Student: The target is a GNAT family acetyltransferase from Pseudonocardiaceae: MDAITELELLCADAWPALVDERLGQWRLRAAGGFTGRANSALTTGDPGMPISAALATNAAFAARHAIEPAAHVTQGSETERQIREAGWQPATDHPGGAESQVMTGPLPDGEALGEVLDKPSRQWWELAVGEPTAAQRHVLGTGPLLGFGYVERMAVVRGCIVDTTLHISRLAVAPEQRRQGVAKRLLATLGAWARERGADRAVLQVATHNTAAIRLYEGLGFAEHHRYGYWRPRSYRL

The starting design is an 82-residue minibinder: MKKLKDFLEKLEEAREFEFFDEDGPQIFLVFKDGSELQVILPAFKERPEGYIIPISENSVVIKSNGKEEEVNLEDVEKIVRR

Structure prediction before any mutation:
Amino acid sequence: MDAITELELLCADAWPALVDERLGQWRLRAAGGFTGRANSALTTGDPGMPISAALATNAAFAARHAIEPAAHVTQGSETERQIREAGWQPATDHPGGAESQVMTGPLPDGEALGEVLDKPSRQWWELAVGEPTAAQRHVLGTGPLLGFGYVERMAVVRGCIVDTTLHISRLAVAPEQRRQGVAKRLLATLGAWARERGADRAVLQVATHNTAAIRLYEGLGFAEHHRYGYWRPRSYRL
Amino acid sequence: MKKLKDFLEKLEEAREFEFFDEDGPQIFLVFKDGSELQVILPAFKERPEGYIIPISENSVVIKSNGKEEEVNLEDVEKIVRR
Repeated sequence: MDAITELELLCADAWPALVDERLGQWRLRAAGGFTGRANSALTTGDPGMPISAALATNAAFAARHAIEPAAHVTQGSETERQIREAGWQPATDHPGGAESQVMTGPLPDGEALGEVLDKPSRQWWELAVGEPTAAQRHVLGTGPLLGFGYVERMAVVRGCIVDTTLHISRLAVAPEQRRQGVAKRLLATLGAWARERGADRAVLQVATHNTAAIRLYEGLGFAEHHRYGYWRPRSYRL
Repeated sequence: MKKLKDFLEKLEEAREFEFFDEDGPQIFLVFKDGSELQVILPAFKERPEGYIIPISENSVVIKSNGKEEEVNLEDVEKIVRR
């Protein structure tokens, strides 16, 4: 198993869908539309059939679970070429942008702020999503070893330790607080929490257009490992 | 006039919650009948005009799930971030 596939499977395990069905080595995932990471086919490995048939199966799965058909595809892969040739296109109107990257780095450290909760509080939910749906409660609230980073009224983050890797997700800062270094300091708290639990590195997924987030993570020693994007069936053309 | 302006201001406020993740905030219109419609917005800091097309002071067309939906703003109870 190559390093990209290993990280993609790890990230998927840290962001669990409600429904996760195998199609060969692919994973067809649905969680009420929250989010592309849990509502797309993870296209790592061999689907066990021709790509066009695999994509048709994915589209039928999406219809069955009332989500838009989508494929999570490593940039520059042979699978990307095959999916394009099968008549799918990049989801350039996706709210998070068409392209994301996986970054890896050391556990965050430095000046700490906030705490890590074993279970998400009402206040954690309010900052993370507002009033959570059932799908959001599942995706954010389940997983291997979870920690919920919190700075009162200012910021949240979710940590999920898979084996010895801390997966970081849902880092969010209230608009009034973004100039105070709160995100970096909450990440330091999460890093310490993860170190105590045997983690020795971190991984995260971030939209490539989110330059502020990328600068934050690069300043913490993260580097881009690889990129991926979301693909959808081609719409009718004029 | 003020109804469309207030709507656009609330959408922009919901977008300004900063996420350091693959996804931004998910934004929904909650209607008085309890139904919801996700508003598909462009990447953070882009203007919403390409995804929200005003028809009048009280109605807009909104892109949602690859289709366009006409919305009477009088039917909207609130805008929520999820």

Where does it sit?

Tutor: A binder loop lies along the target. Its Phe20 rests in a hydrophobic patch that includes target Leu171, Val173, Leu216 and Tyr217, while its Asp21, Glu22 and Asp23 pair with target Arg37. The binder's last residues, Arg81 and Arg82, hydrogen-bond to the target backbone around Val129. These structures are computed, and every effect on binding is an estimate that no experiment has tested.

Student: After E18F, K45I and Y51F, does the binder bind more or less avidly?

Tutor: Less avidly, the predictions suggest, so the start remains the working design. Binder Glu18 had a backbone hydrogen bond to target Val173 and lay against target Arg178, while Lys45 and Tyr51 had no stable contacts. The variant cannot be placed reliably, leaving the cause unclear.

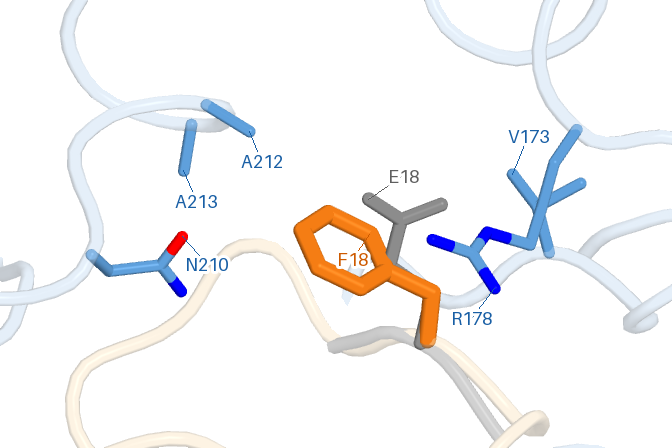
E18F near target Val173 and Arg178, with the old side chain gray, the new one orange and target residues blue. In every panel, a dashed line is a polar contact in that particular model; the text counts only contacts that most of the models share.

Student: Are D21S, Q26N and A43L expected to increase affinity?

Tutor: No, a decrease is expected, and they are dropped. Binder Gln26 touched target Phe34, and binder Ala43 touched target His209. No dependable pose emerges, but serine cannot reproduce Asp21's salt bridge to target Arg37, which may contribute.

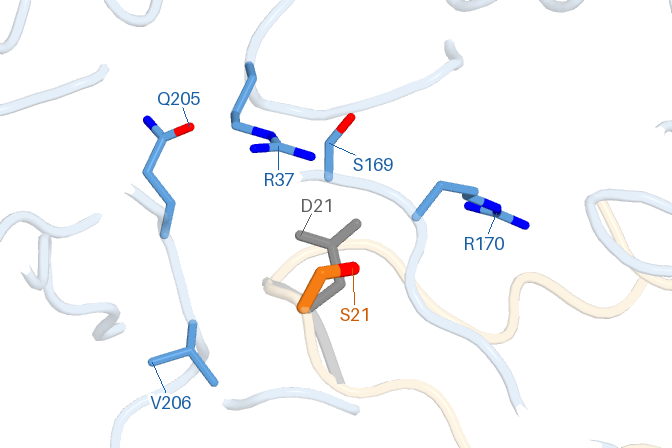
D21S beside target Arg37, Ser169 and Arg170.

Student: Is binding better after E18Q, I40P and F44D, or not?

Tutor: Better, yes, as modelled, and this becomes the working design. Gln18 keeps the backbone bond to target Val173 but leaves Arg178. Pro40, in a binder strand, settles against target Pro95, and loop residue Asp44 against target His209, where their predecessors only grazed. The closer fit may help, though no mutation can be credited alone.

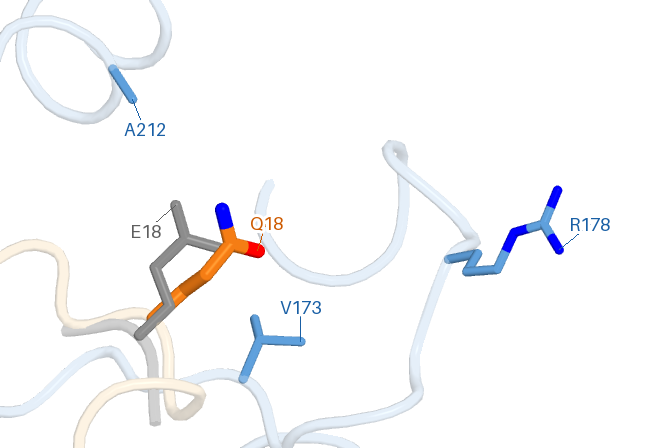
E18Q beside target Val173, Arg178 and Ala212.

Student: What's the likely effect of F19I, R47E and R82K?

Tutor: A predicted loss in binding, so none is kept. Ile19 retains phenylalanine's contacts with target Arg170 and Ala172. Glu47 loses a hydrogen bond to the target His94 backbone, and Lys82 trades bonds to target Val129, Glu131 and Gln136 for one to Arg170. The binder's end may be less well anchored.

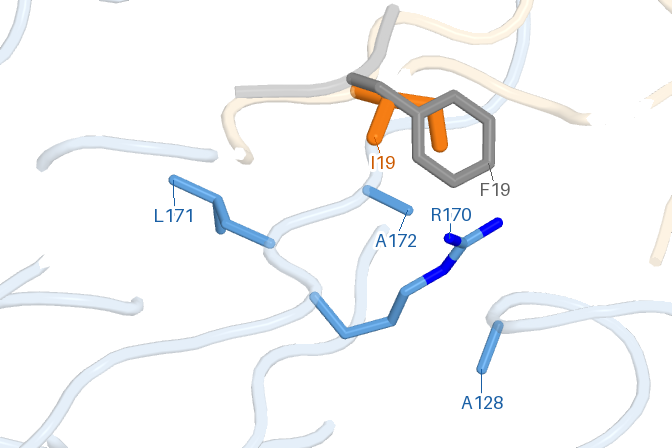
F19I among target Ala128, Arg170 and Ala172.

Student: Is the Q18F, D23E, K67S variant going to bind worse?

Tutor: Yes, it is predicted to, and the working design stays. Phe18 reaches target Arg178. The longer Glu23 exchanges a hydrogen bond to target Thr35 for bonds to Gly36 and His94, and Ser67 gives up a salt bridge with target Glu68. The new contacts apparently don't make up for the old.

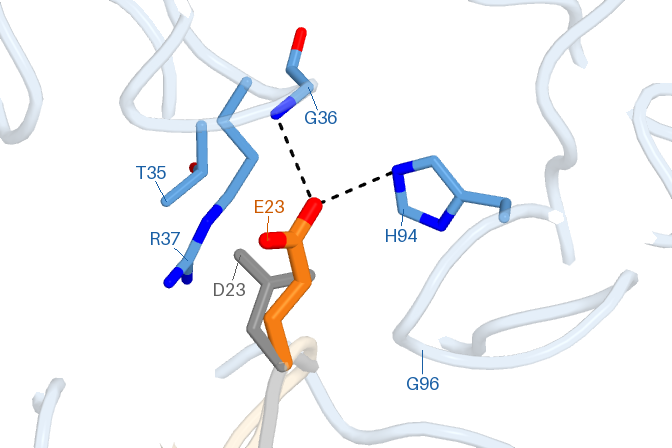
D23E near target Thr35, Gly36 and His94.

Student: After F20D, Y51T and R81K, is binding more or less avid?

Tutor: Far less avid in the prediction, so they are discarded. Binder Tyr51 touched target Asp93, Arg81 bonded to the target backbone, and Phe20 filled the hydrophobic patch. Burying a carboxylate there is probably costly, but with no trustworthy pose that remains an inference.

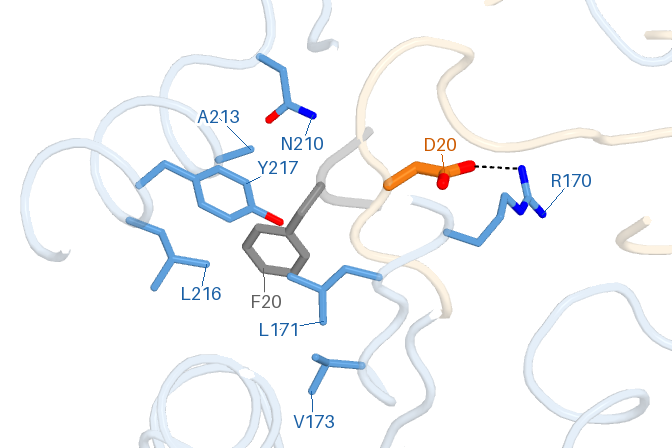
F20D among target Leu171, Val173, Leu216 and Tyr217.

Student: Are F17Y and R47K expected to increase affinity?

Tutor: No, essentially no change is expected, and the working design stands. Tyr17 lies against target Ala174 and Pro175 as phenylalanine did, its hydroxyl finding no target partner. Lys47 loses the bond to target His94, while binder Gln26 gains one to target Gln136.

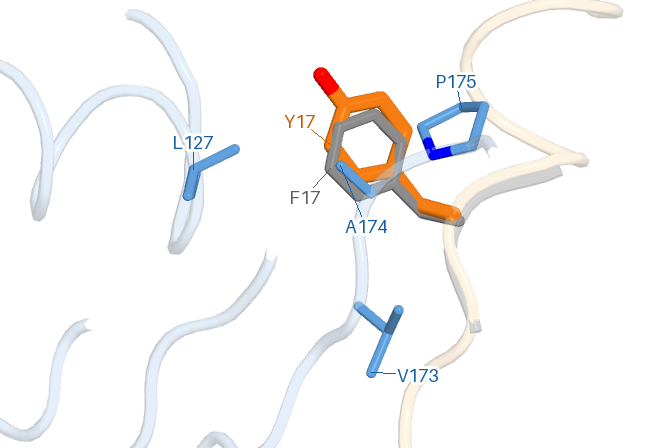
F17Y beside target Ala174 and Pro175.

Student: Is binding better after F17I and R47L?

Tutor: Better, yes, by prediction, and both are carried forward. Ile17 moves from target Ala174 and Pro175 to Leu127, a suitable aliphatic partner. Leu47 makes no lasting contact, so the bond to target His94 looks dispensable. Binder Glu22, Asp23 and Arg81 gain hydrogen bonds to target Ser100, Arg170 and Val129 respectively, so the benefit may be indirect.

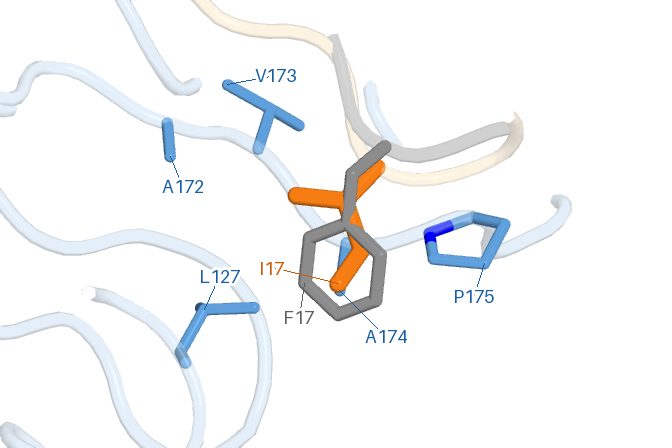
F17I near target Leu127, Ala174 and Pro175.

Student: What's the likely effect of D21E and R81K?

Tutor: A computed loss in binding, so neither stays. Glu21 still pairs with target Arg37 and adds a salt bridge to Arg170. Lys81 still touches target Val129 but loses arginine's hydrogen bonds to the surrounding target backbone. Arginine's branched head can reach several carbonyls at once, so preserving charge may not suffice.

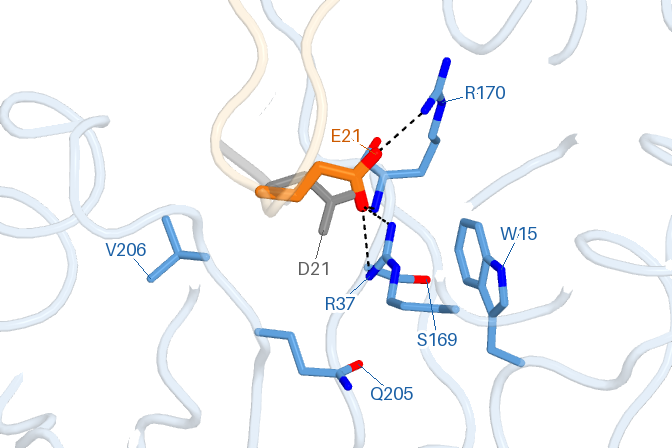
D21E beside target Arg37, Ser169 and Arg170.

Student: Is the Q18S, F19Q, K67Y variant going to bind worse?

Tutor: Yes, far worse as modelled, and it is set aside. The binder shifts. Ser18 loses the backbone bond to target Val173, Gln19 leaves target Ala128, Arg170 and Ala172 for Ala212, and Tyr67 loses the bridge to target Glu68. Even binder Phe20 loses its backbone bond to target Leu171. Perhaps the loop needs a large, mostly nonpolar side chain at 19 to stay aligned.

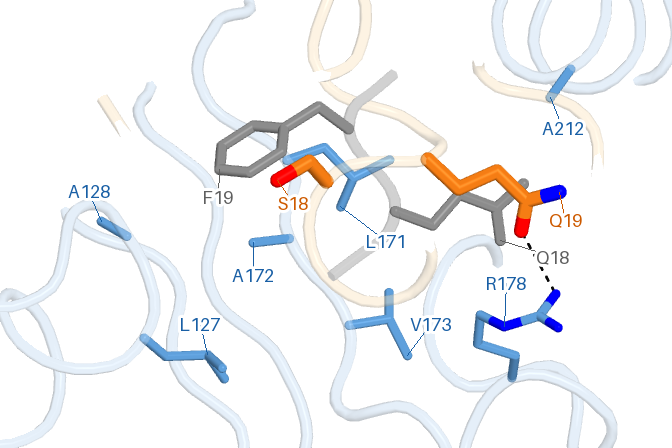
F19Q and Q18S near target Ala128, Ala172, Val173 and Ala212.

Student: After F19Y, D23A and D44T, does it bind more or less avidly?

Tutor: More avidly, the predictions say, and all three join the working design. Tyr19 keeps the ring's packing and adds hydrogen bonds to the backbone of target Leu127 and Ala128, presumably through its hydroxyl. Ala23 stays against target Thr35 but gives up its hydrogen bond there and its bridge to Arg37, perhaps easing crowding among the loop's acids. Thr44 contacts target His209 and Asn210. This round cannot separate their contributions.

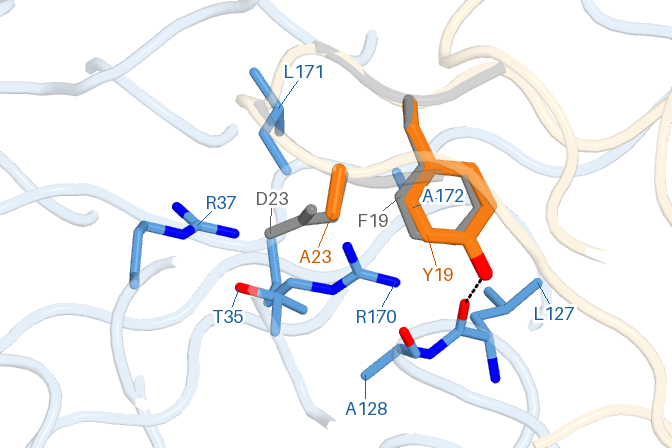
F19Y and D23A with target Thr35, Arg37, Leu127 and Ala128.

Student: Are E46D and Y51K expected to increase affinity?

Tutor: No, a decrease is expected, so both are dropped. Neither acid at binder position 46 holds a target contact. Lys51 touches target Asp93 instead of Pro95, and the binder's last three residues lose contacts with target Glu131. Rings pack well against proline, so removing the tyrosine may matter.

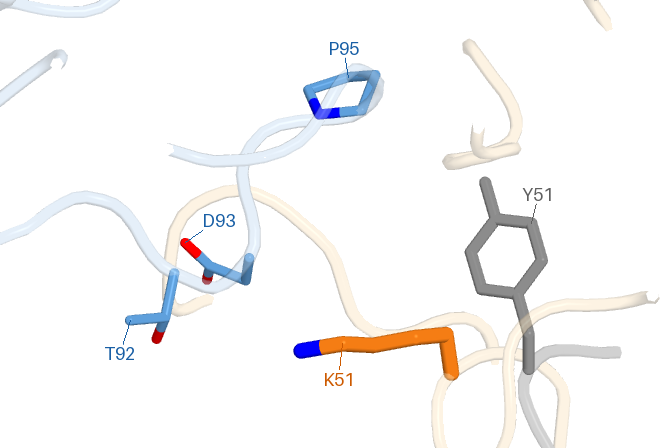
Y51K near target Asp93 and Pro95.

Student: Is binding better after A23D, K45P and S64N, or not?

Tutor: Not. It's predicted to be far worse, and the working design stays. Binder positions 45 and 64 have little or no target contact either way. Asp23 recovers its bonds to target Thr35 and Arg37, but binder Asp21 loses a salt bridge to target Arg170, and Tyr19 no longer packs against target Ala128. The extra acid may unsettle its neighbours.

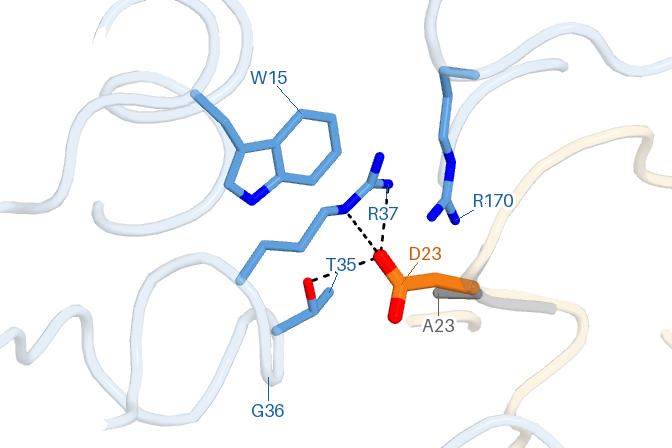
A23D near target Thr35, Arg37 and Arg170.

Student: What's the likely effect of E16G and A23D?

Tutor: A large predicted loss, so neither is kept. Gly16 only brushes target Pro175, where glutamate rested, and glycine may loosen the binder's helix. Asp23 again pairs with target Arg37 while binder Asp21 loses its bridge to target Arg170. The repetition casts suspicion on A23D, though it was never changed alone.

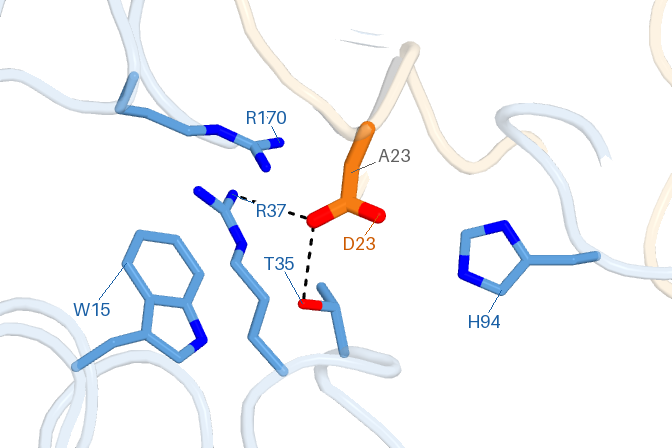
A23D with target Thr35, Arg37, His94 and Arg170.

Student: Is the E22F, R81E, R82K variant going to bind worse?

Tutor: Yes, far worse by prediction, and it is discarded. Binder Glu22 paired with target Arg37 and hydrogen-bonded to Tyr228 and Tyr230, which a phenyl ring cannot do. Binder Arg81 paired with target Glu126, which glutamate could repel. Both explanations are tentative, since the variant has no reliable placement.

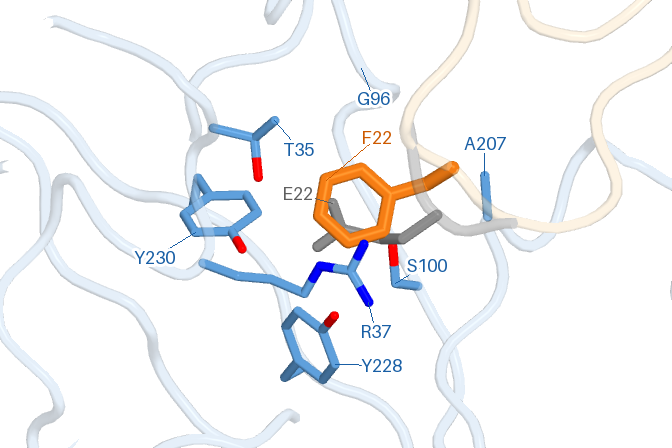
E22F among target Arg37, Tyr228 and Tyr230.

Student: After P42Y, T44D and N65R, is binding more or less avid?

Tutor: Much less avid, as computed, so the working design holds. Tyr42 loses proline's contact with target Pro95, as do binder Pro40 and Tyr51. Asp44 leaves target His209 and Asn210, and Arg65 swaps target Asp93 for a salt bridge with target Glu68. Asp44 was part of an earlier gain, so disruption around target Pro95 seems the likelier cause.

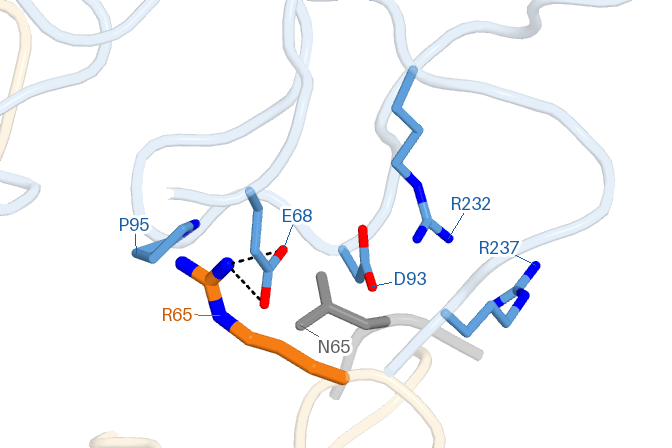
N65R near target Glu68, Asp93 and Pro95.

Student: Which design comes out best overall?

Tutor: The one carrying F17I, E18Q, F19Y, D23A, I40P, F44T and R47L, which is predicted to bind far better than the start, with a confidently modelled interface: MKKLKDFLEKLEEAREIQYFDEAGPQIFLVFKDGSELQVPLPATKELPEGYIIPISENSVVIKSNGKEEEVNLEDVEKIVRR

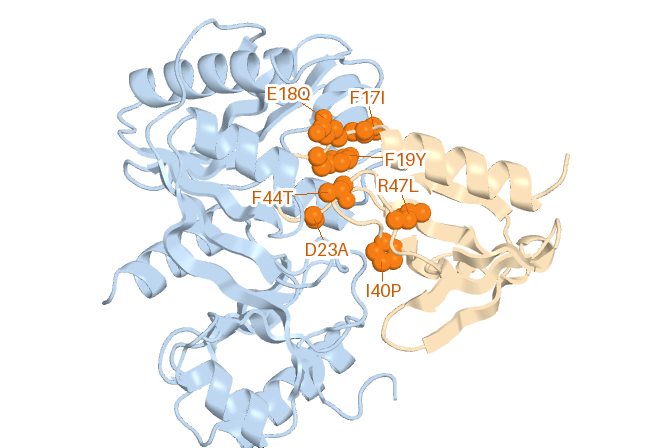
The final complex, with the target pale blue, the binder pale orange and side chains that differ from the start as orange spheres.

Student: So what does this target want from a binder?

Tutor: The predictions favor a loop whose backbone pairs with target Leu171 and Val173. On it, Tyr19 offers a ring and a hydroxyl near target Ala128, and Phe20 fills the hydrophobic patch. Binder Asp21 and Glu22 supply acids for target Arg37, also reaching Arg170 and the Tyr228 and Tyr230 hydroxyls respectively, and a small, neutral Ala23 follows them.

They also favor binder arginines at 81 and 82 along the target backbone, Thr44 against target His209, and the rings of Pro40, Pro42 and Tyr51 around target Pro95.

Mutations came in groups, so the warnings are inferences: in the binder, avoid charge at 20, glutamine at 19, removing the acids at 21 and 22, an extra acid at 23, and replacing the terminal arginines, even with lysine.